The target is a Halobacteriales protein annotated as polyketide cyclase / dehydrase and lipid transport, or possibly one domain of it.

Target sequence: MRTVEVSRFVAAPPAAVGNAVTAESLVAFEGTFSVRDVEEREGEWLVAASARGLDASFRVTETDAGWRVEQAGGAGPFETLTTEVSWRAENEGARVTATSTVSLGLPIAAVTDRIAAWKRRGELERFLDALADAV

Starting nanobody, numbered sequentially: QVQLQESGGGLVQAGGSLRLSCAASGSIYNIDWMGWYRQAPGKEREFVAAIMRRGSTLYADSVKGRFTISRDNAKNTVYLQMNSLKPEDTAVYYCAVTLFWSYQPDYWGQGTQVTVSS

In silico complex, binder last:
Amino acid sequence: MRTVEVSRFVAAPPAAVGNAVTAESLVAFEGTFSVRDVEEREGEWLVAASARGLDASFRVTETDAGWRVEQAGGAGPFETLTTEVSWRAENEGARVTATSTVSLGLPIAAVTDRIAAWKRRGELERFLDALADAV
Amino acid sequence: QVQLQESGGGLVQAGGSLRLSCAASGSIYNIDWMGWYRQAPGKEREFVAAIMRRGSTLYADSVKGRFTISRDNAKNTVYLQMNSLKPEDTAVYYCAVTLFWSYQPDYWGQGTQVTVSS
Repeated sequence: MRTVEVSRFVAAPPAAVGNAVTAESLVAFEGTFSVRDVEEREGEWLVAASARGLDASFRVTETDAGWRVEQAGGAGPFETLTTEVSWRAENEGARVTATSTVSLGLPIAAVTDRIAAWKRRGELERFLDALADAV
Repeated sequence: QVQLQESGGGLVQAGGSLRLSCAASGSIYNIDWMGWYRQAPGKEREFVAAIMRRGSTLYADSVKGRFTISRDNAKNTVYLQMNSLKPEDTAVYYCAVTLFWSYQPDYWGQGTQVTVSS
């Protein structure tokens, strides 16, 4: 199991960041999956997504500091994937932080989880770049 | 549906260099990272190096500073430049590719032998 963290300054007020971070954008901005459907329940969003022949589901919930995204059910490449996105005011804009904890649940976890974390860092960087472009 | 063709293995003296190549063909648009693994006799296959389509690299600690991975996206080809080779680098080297929704290799090459003599 490994945790990766990336952050980026965004030249927009925290309120603009908050408006751009949605259940849909949290999944779509990473660039891996296309969102097919978003179902809202009390305090929780279920996001159905796909990537060329693979289906995935994500559970999205609000937190005090932002949002939490989890891979839902058995659909998806991870044994464990949890992502938290938060932001705070910084200078004339916002500092947005994305943190993921990942595990593939495979033998020799020190190697396989290191590779997964390396790929996950790239996905979070794409998310932050897309968020910065959307505000 | 991805085919991998490896080349560049051989016999080299310790301290020498080799360059491995692996060309991917078939359903290549879904490839995210390409890389190399190796397996010495009597040992488990181990990760060597990988490179993403966008150029980010990862190296095993045992090869960092001696090996350089690179990628030609137009040819869907990955290269492994192996410098300062040691006898412990002797192994069969396998090309591997991962699709962008996968976090472990989906396709493997046939392997190419690298032998480093003292």

Every structure and binding outcome here was computed rather than measured.

Consider the first step, alanine 50 to tyrosine with leucine 58 to valine, both in the binder's CDR2. Predicted affinity fell far below that of the starting design, and the pair was dropped. Ala50 had rested against the target's Trp118, while Leu58 had covered both Ile115 and Trp118. The variant had no reliable pose. Tyrosine may have crowded the tryptophan, or valine may have fallen short of it, but the two effects could not be separated.

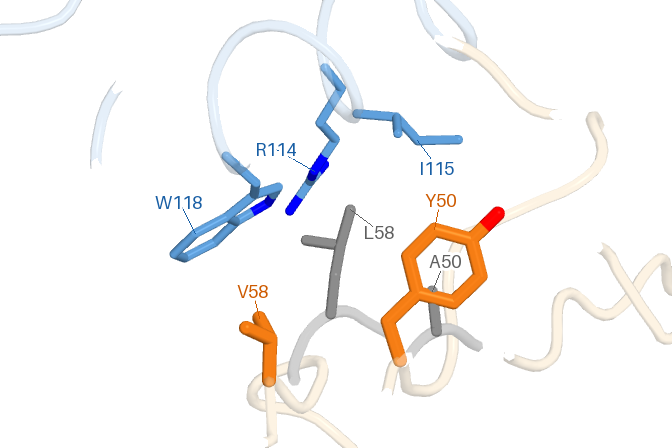
Alanine 50 to tyrosine and leucine 58 to valine near target Arg114, Ile115 and Trp118, with old side chains gray, new ones orange and target residues blue. Here and below, any dashes link polar atoms that lie close in one sampled model; the text counts only contacts that most of the models share.

Against the starting design, the variant with only leucine 58 to phenylalanine lost heavily on predicted affinity. It could not be placed confidently on the target. Both residues are hydrophobic, so the patch formed by target Ile115 and Trp118 probably depended on leucine's particular shape, which a larger, flat ring could not reproduce.

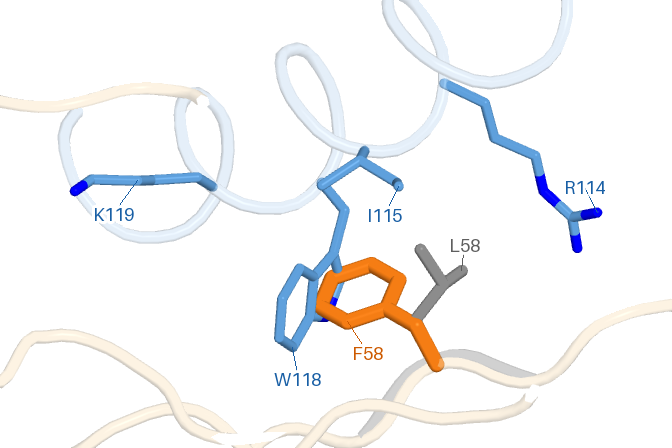
Leucine 58 to phenylalanine, laid onto the earlier pose, near target Arg114, Ile115, Trp118 and Lys119.

The next step, tryptophan 33 to glycine in CDR1 with tyrosine 103 to threonine in CDR3, greatly weakened the modelled association. Binder Trp33 had lain against target Ile115 and Trp118. Tyr103 had reached Pro77, Phe78, Leu104, Ala116 and Lys119 and hydrogen-bonded to Glu123. Removing both rings probably cost too much buried surface, and no dependable pose emerged. The starting design stayed.

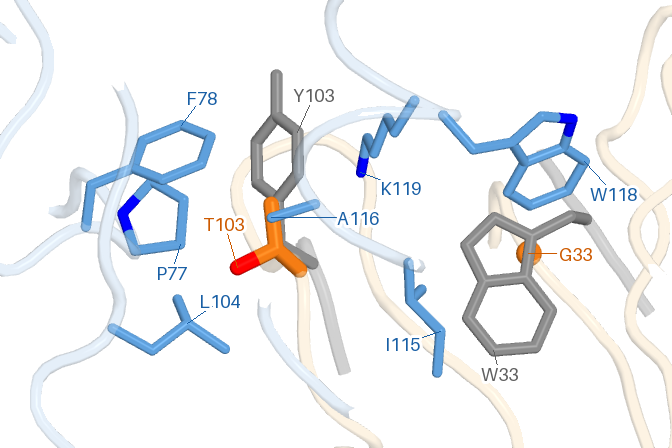
Tryptophan 33 to glycine and tyrosine 103 to threonine near target Pro77, Phe78, Ile115 and Trp118.

Think of aspartate 32 to glutamine, in CDR1, as a large downgrade to predicted binding. The binder's Asp32 had formed a salt bridge with target Lys119. Glutamine can hydrogen-bond, but it is longer and uncharged, and the variant's position on the target was uncertain. That suggested polarity alone was not enough here.

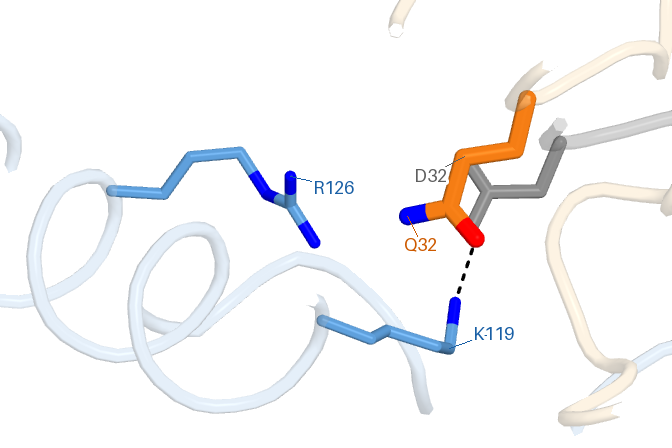
Aspartate 32 to glutamine near target Lys119 and Arg126.

Consider next isoleucine 51 to leucine with leucine 58 to isoleucine. Computed affinity was sharply lowered, so neither was kept. Binder Ile51 had only grazed target Trp118, whereas Leu58 had sat against both it and Ile115. These swaps preserve size but move the branch point of the side chain. With no trustworthy pose, I could only suspect position 58, given its larger role.

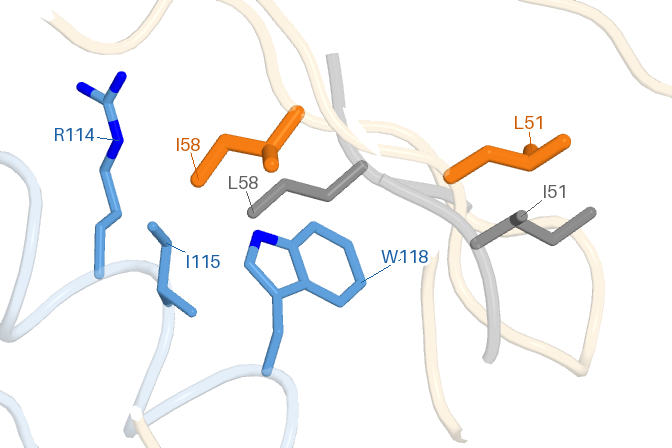
Isoleucine 51 to leucine and leucine 58 to isoleucine near target Arg114, Ile115 and Trp118.

Against the starting design, the aspartate 32 to arginine variant lost by a wide margin on predicted affinity. It put a positive charge where the binder had paired with target Lys119, with Arg126 also nearby. Repulsion was plausible, although no firm pose was available to show it. Since glutamine had also fared badly, losing the acid may have been enough.

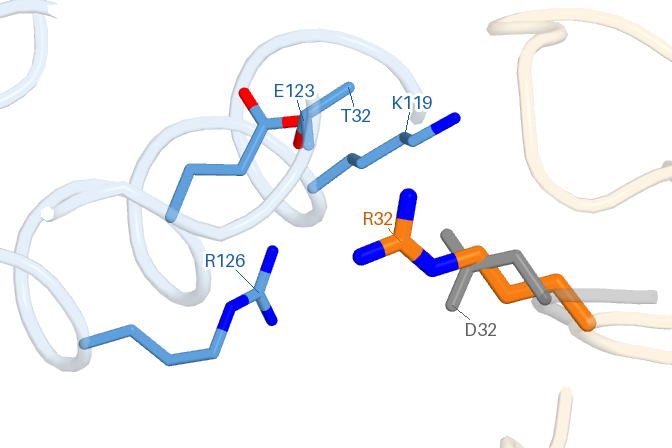
Aspartate 32 to arginine near target Thr32, Lys119, Glu123 and Arg126.

Methionine 52 to tyrosine, in CDR2, weakened the predicted association and was set aside. Met52 had lain along target Trp118 and Lys119, but tyrosine made no lasting contact and the binder shifted. Its Asp32 traded Lys119 for the target's Arg52, its Ala50 slid from Trp118 to Ile115, and its Ser56 lost a hydrogen bond to Trp118. The ring was probably too bulky for this spot.

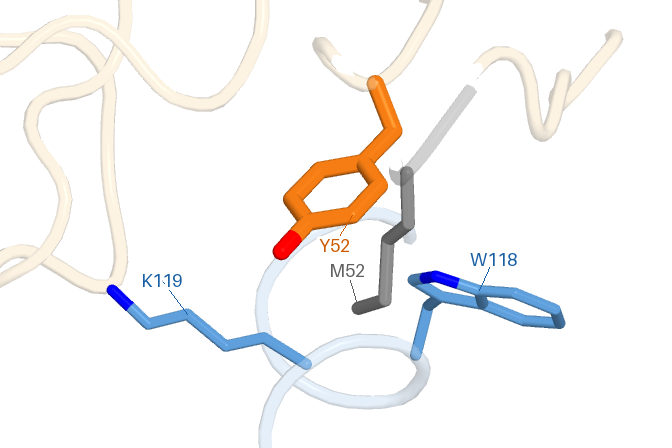
Methionine 52 to tyrosine near target Trp118 and Lys119.

Think of phenylalanine 100 to arginine with tyrosine 103 to histidine, both in CDR3, as an upgrade to predicted binding. This became the best design so far. Phe100 had leaned on target Thr32. Arginine instead hydrogen-bonded to the backbone of Gly31 and kept the bond from its own backbone to Lys119. His103 touched less of the target than tyrosine had and lost the bond to Glu123, but it stayed against Pro77 and Leu104 and hydrogen-bonded to the Pro77 backbone.

The binder's Asp32 also gained a salt bridge with target Arg126, while coming near the like-charged Glu123. The new polar contacts may have outweighed the lost packing, though neither change could be credited alone.

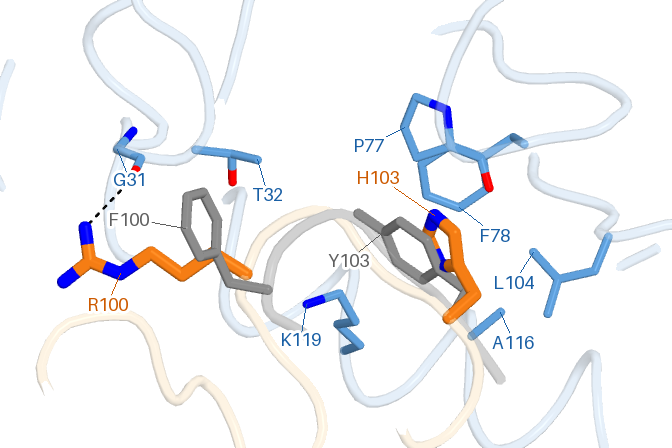
Phenylalanine 100 to arginine and tyrosine 103 to histidine near target Gly31, Thr32, Pro77, Leu104 and Lys119.

Consider serine 56 to leucine, in CDR2. Relative to the new best design, expected affinity was far lower. The binder's Ser56 had hydrogen-bonded to target Trp118. Leucine has no hydroxyl and needs more room, and either difference could explain why no convincing pose was found.

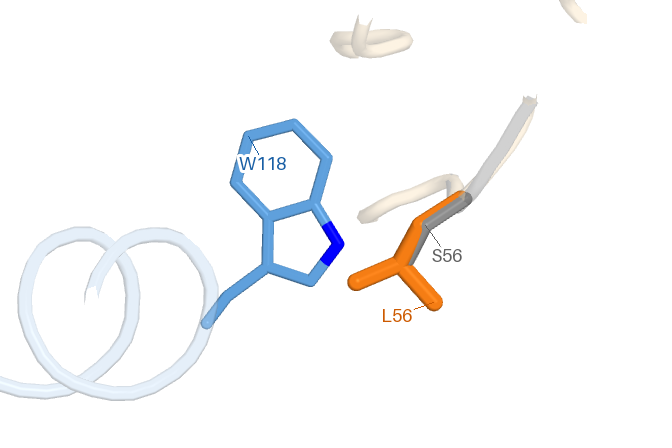
Serine 56 to leucine, laid onto the earlier pose, beside target Trp118.

Against the best design so far, the variant combining methionine 52 to phenylalanine and leucine 58 to phenylalanine lost badly on modelled affinity. Met52 had touched target Trp118, Lys119 and Gly122, and Leu58 had touched Arg114, Ile115 and Trp118. The variant's placement was unreliable, but the outcome agreed with the earlier steps that put a ring at either position.

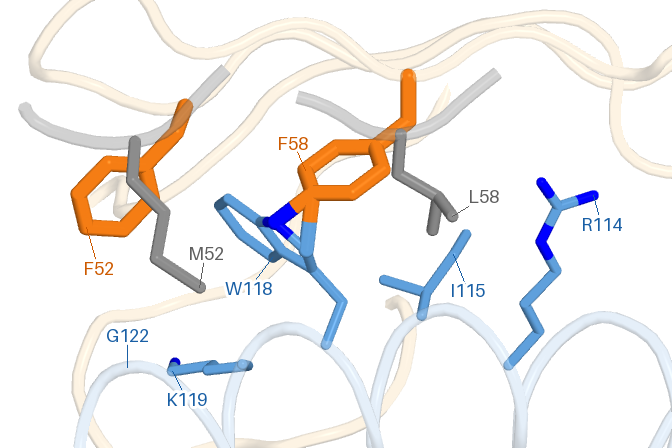
Methionine 52 and leucine 58, each changed to phenylalanine, near target Arg114, Ile115, Trp118, Lys119 and Gly122.

Methionine 52 to asparagine with tyrosine 59 to threonine, both in CDR2, strengthened the predicted association, and both were carried forward. Asn52 only brushed target Trp118, giving up methionine's broader contact. Thr59 was only marginally in touch with Arg114, to which the backbone of Tyr59 had hydrogen-bonded.

The changed residues' own contacts therefore did not explain the gain, but the pose also moved. Binder Asn30 bonded to the backbone of target Arg52, Trp33 reached Lys119, and framework Tyr37 met Val111, while Asp32 left both Arg126 and Glu123. The smaller side chains may have let the binder settle differently.

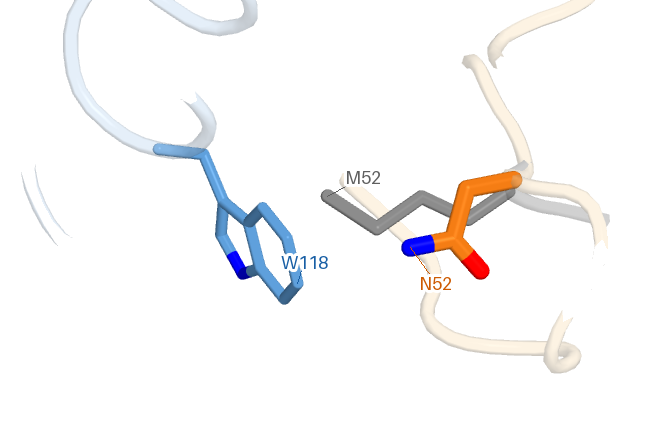
Methionine 52 to asparagine beside target Trp118, with the old binder laid onto the new pose.

Think of tyrosine 29 to methionine, in CDR1, with alanine 50 to proline as a downgrade to computed binding. Neither was retained. Tyr29 had rested on the target's Arg52, a contact methionine did not maintain. Pro50 touched Trp118, whereas Ala50 had by then been against Ile115. The pose shifted, undoing the binder's recent Asn30 and Tyr37 contacts, although Asp32 regained Arg126. The lost ring or proline's constraint on the backbone could have been responsible.

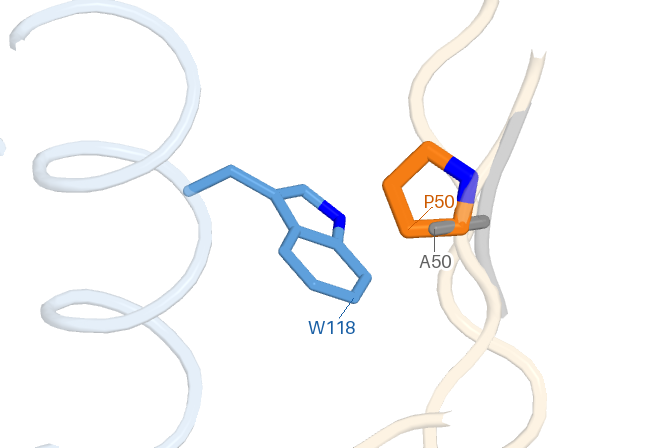
Alanine 50 to proline beside target Trp118, with the old binder laid onto the new pose.

Consider aspartate 32 to asparagine with leucine 99 to phenylalanine, in CDR3. Predicted affinity dropped steeply, leaving the best design so far in place. Asp32 had been salt-bridged to target Lys119, and the backbone of Leu99 had hydrogen-bonded to the same residue. No credible pose resulted. Asparagine keeps aspartate's shape without its charge, so the loss fitted a need for the acid, though the phenylalanine may have contributed.

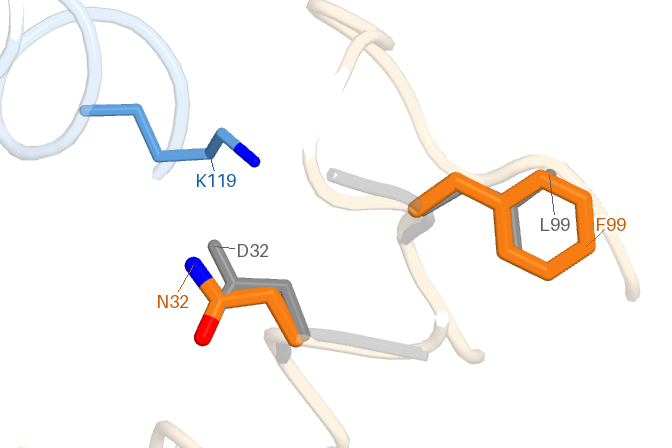
Aspartate 32 to asparagine and leucine 99 to phenylalanine, laid onto the earlier pose, near target Lys119.

Against the best design so far, the tryptophan 33 to histidine variant won on predicted affinity and took its place. Binder Trp33 had touched target Ile115, Trp118 and Lys119, and histidine kept Trp118 and Lys119. The binder shifted again, giving up its Asn30 bond and Tyr37 contact. Its Asp32 now lay against Lys119 but formed its salt bridge with Arg126, close to Glu123. A smaller ring apparently preserved the useful packing while allowing a better overall fit.

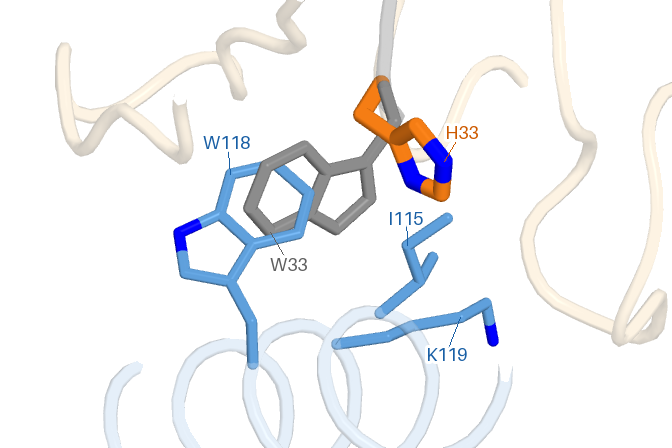
Tryptophan 33 to histidine near target Ile115, Trp118 and Lys119, with the old binder laid onto the new pose.

Glutamine 104 to arginine, in CDR3, left the modelled association about the same and was not adopted. The binder's Gln104 had touched target Leu106 in the starting design, but by now neither glutamine nor arginine made a persistent contact. The added charge presumably had nothing to act on.

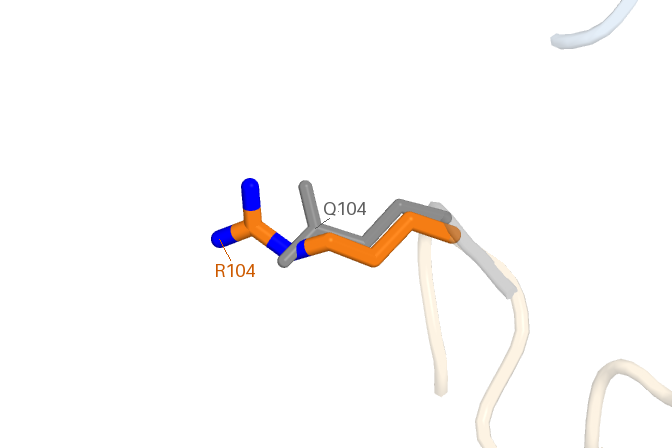
Glutamine 104 to arginine, with no target residue close enough to be drawn.

Think of aspartate 32 to tyrosine as a major downgrade to expected binding. Tyrosine lay against target Lys119 and Glu123 and hydrogen-bonded to their backbones, and it removed the like-charge pairing with Glu123. However, the salt bridge to Arg126 disappeared, as did the packing of binder Arg100 against that residue. As with the other replacements here, the likeliest cost was the missing negative charge, so aspartate stayed.

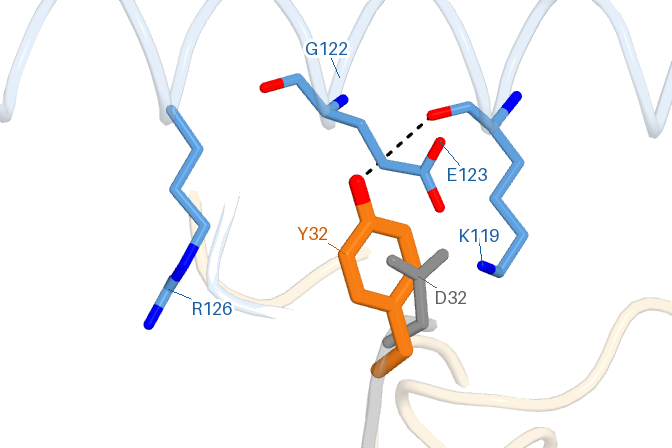
Aspartate 32 to tyrosine near target Lys119, Gly122, Glu123 and Arg126.

Consider threonine 98 to glycine with histidine 103 to glutamate, both in CDR3. Computed affinity was much lower, and the pair was discarded. Thr98 had made only a glancing contact with target Lys119, and glycine made no consistent one. His103 had sat against Pro77 and Phe78. Glutamate touched Phe78, Leu104 and Lys119 but left Pro77 and approached the negative Glu123. Binder Asp32 also came off Lys119. An acid probably suited this partly hydrophobic site poorly, although glycine could also have loosened the loop.

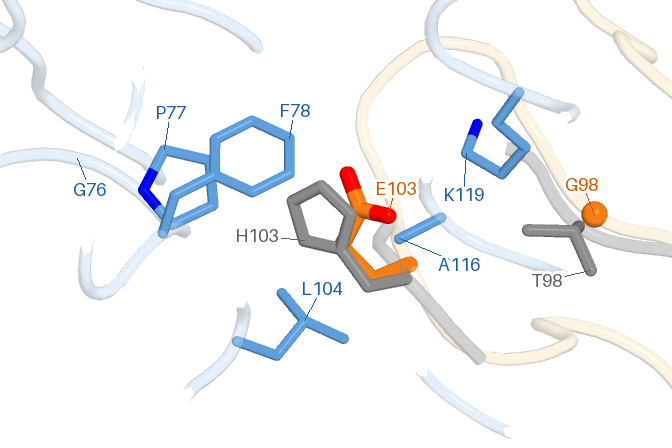
Threonine 98 to glycine and histidine 103 to glutamate near target Pro77, Phe78, Leu104 and Lys119.

Against the best design so far, the arginine 54 to tyrosine variant lost on predicted affinity. This CDR2 arginine had started out near the target's like-charged Arg126, but it now formed salt bridges with Glu125 and Asp129. Tyrosine gave these up to lie against Arg126, which binder Arg100 stopped touching. The new packing apparently did not make up for the lost charge pairs, and arginine was kept.

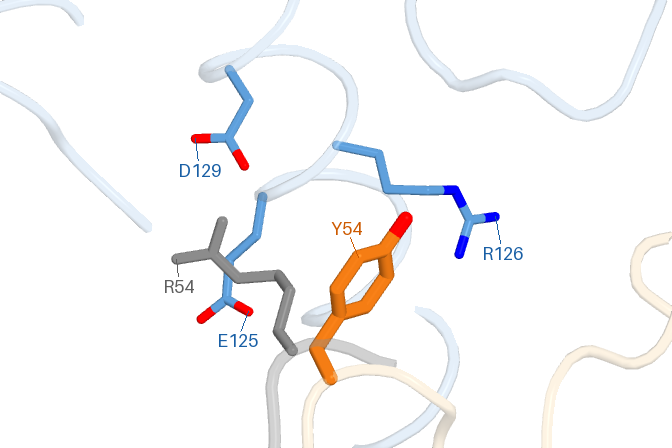
Arginine 54 to tyrosine near target Glu125, Arg126 and Asp129.

The best design overall thus carried tryptophan 33 to histidine, methionine 52 to asparagine, tyrosine 59 to threonine, phenylalanine 100 to arginine and tyrosine 103 to histidine. It was predicted to bind far better than the start, with a confidently modelled interface.

Final sequence: QVQLQESGGGLVQAGGSLRLSCAASGSIYNIDHMGWYRQAPGKEREFVAAINRRGSTLTADSVKGRFTISRDNAKNTVYLQMNSLKPEDTAVYYCAVTLRWSHQPDYWGQGTQVTVSS

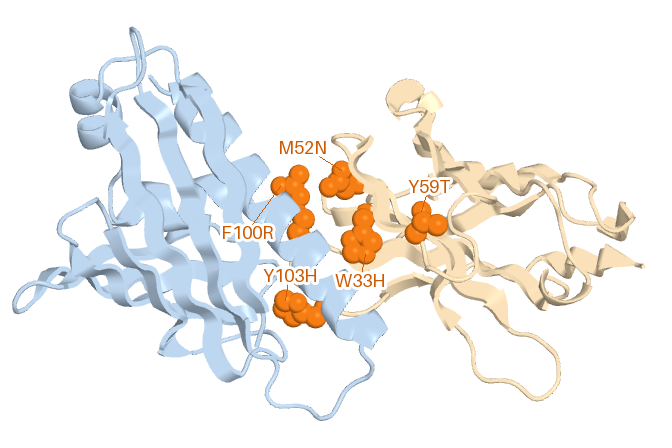
The whole final complex, with the target pale blue, the binder pale orange and the side chains that differ from the start as orange spheres.

The predictions favored a binder fitted closely around the target's helical Ile115, Trp118 and Lys119. That meant leucine at binder position 58, alanine at 50, a hydrogen-bonding serine at 56 and a compact histidine ring at 33. Asparagine at 52 was favored alongside threonine at 59.

Around that core, they favored complementary charges: binder Asp32 near target Lys119 and Arg126, and Arg54 facing Glu125 and Asp129. In CDR3, Arg100 and His103 were favored as a pair, reaching the target's Gly31 backbone and its Pro77 and Phe78, respectively. Binder Phe47 against Val111 and Ile115, Asp61 paired with Arg114, and Trp101 against Ala51, Arg52 and Leu54 also carried the modelled interface, but were never varied.

The clearest things to avoid, going by these predictions, were losing the charge at binder position 32 or 54, putting large rings at 52 or 58, and swapping Ser56 for a bulky hydrophobe. Tyrosine or proline at 50, glycine at 33, and threonine or glutamate at 103 also looked unfavorable, though each was tried only alongside another change.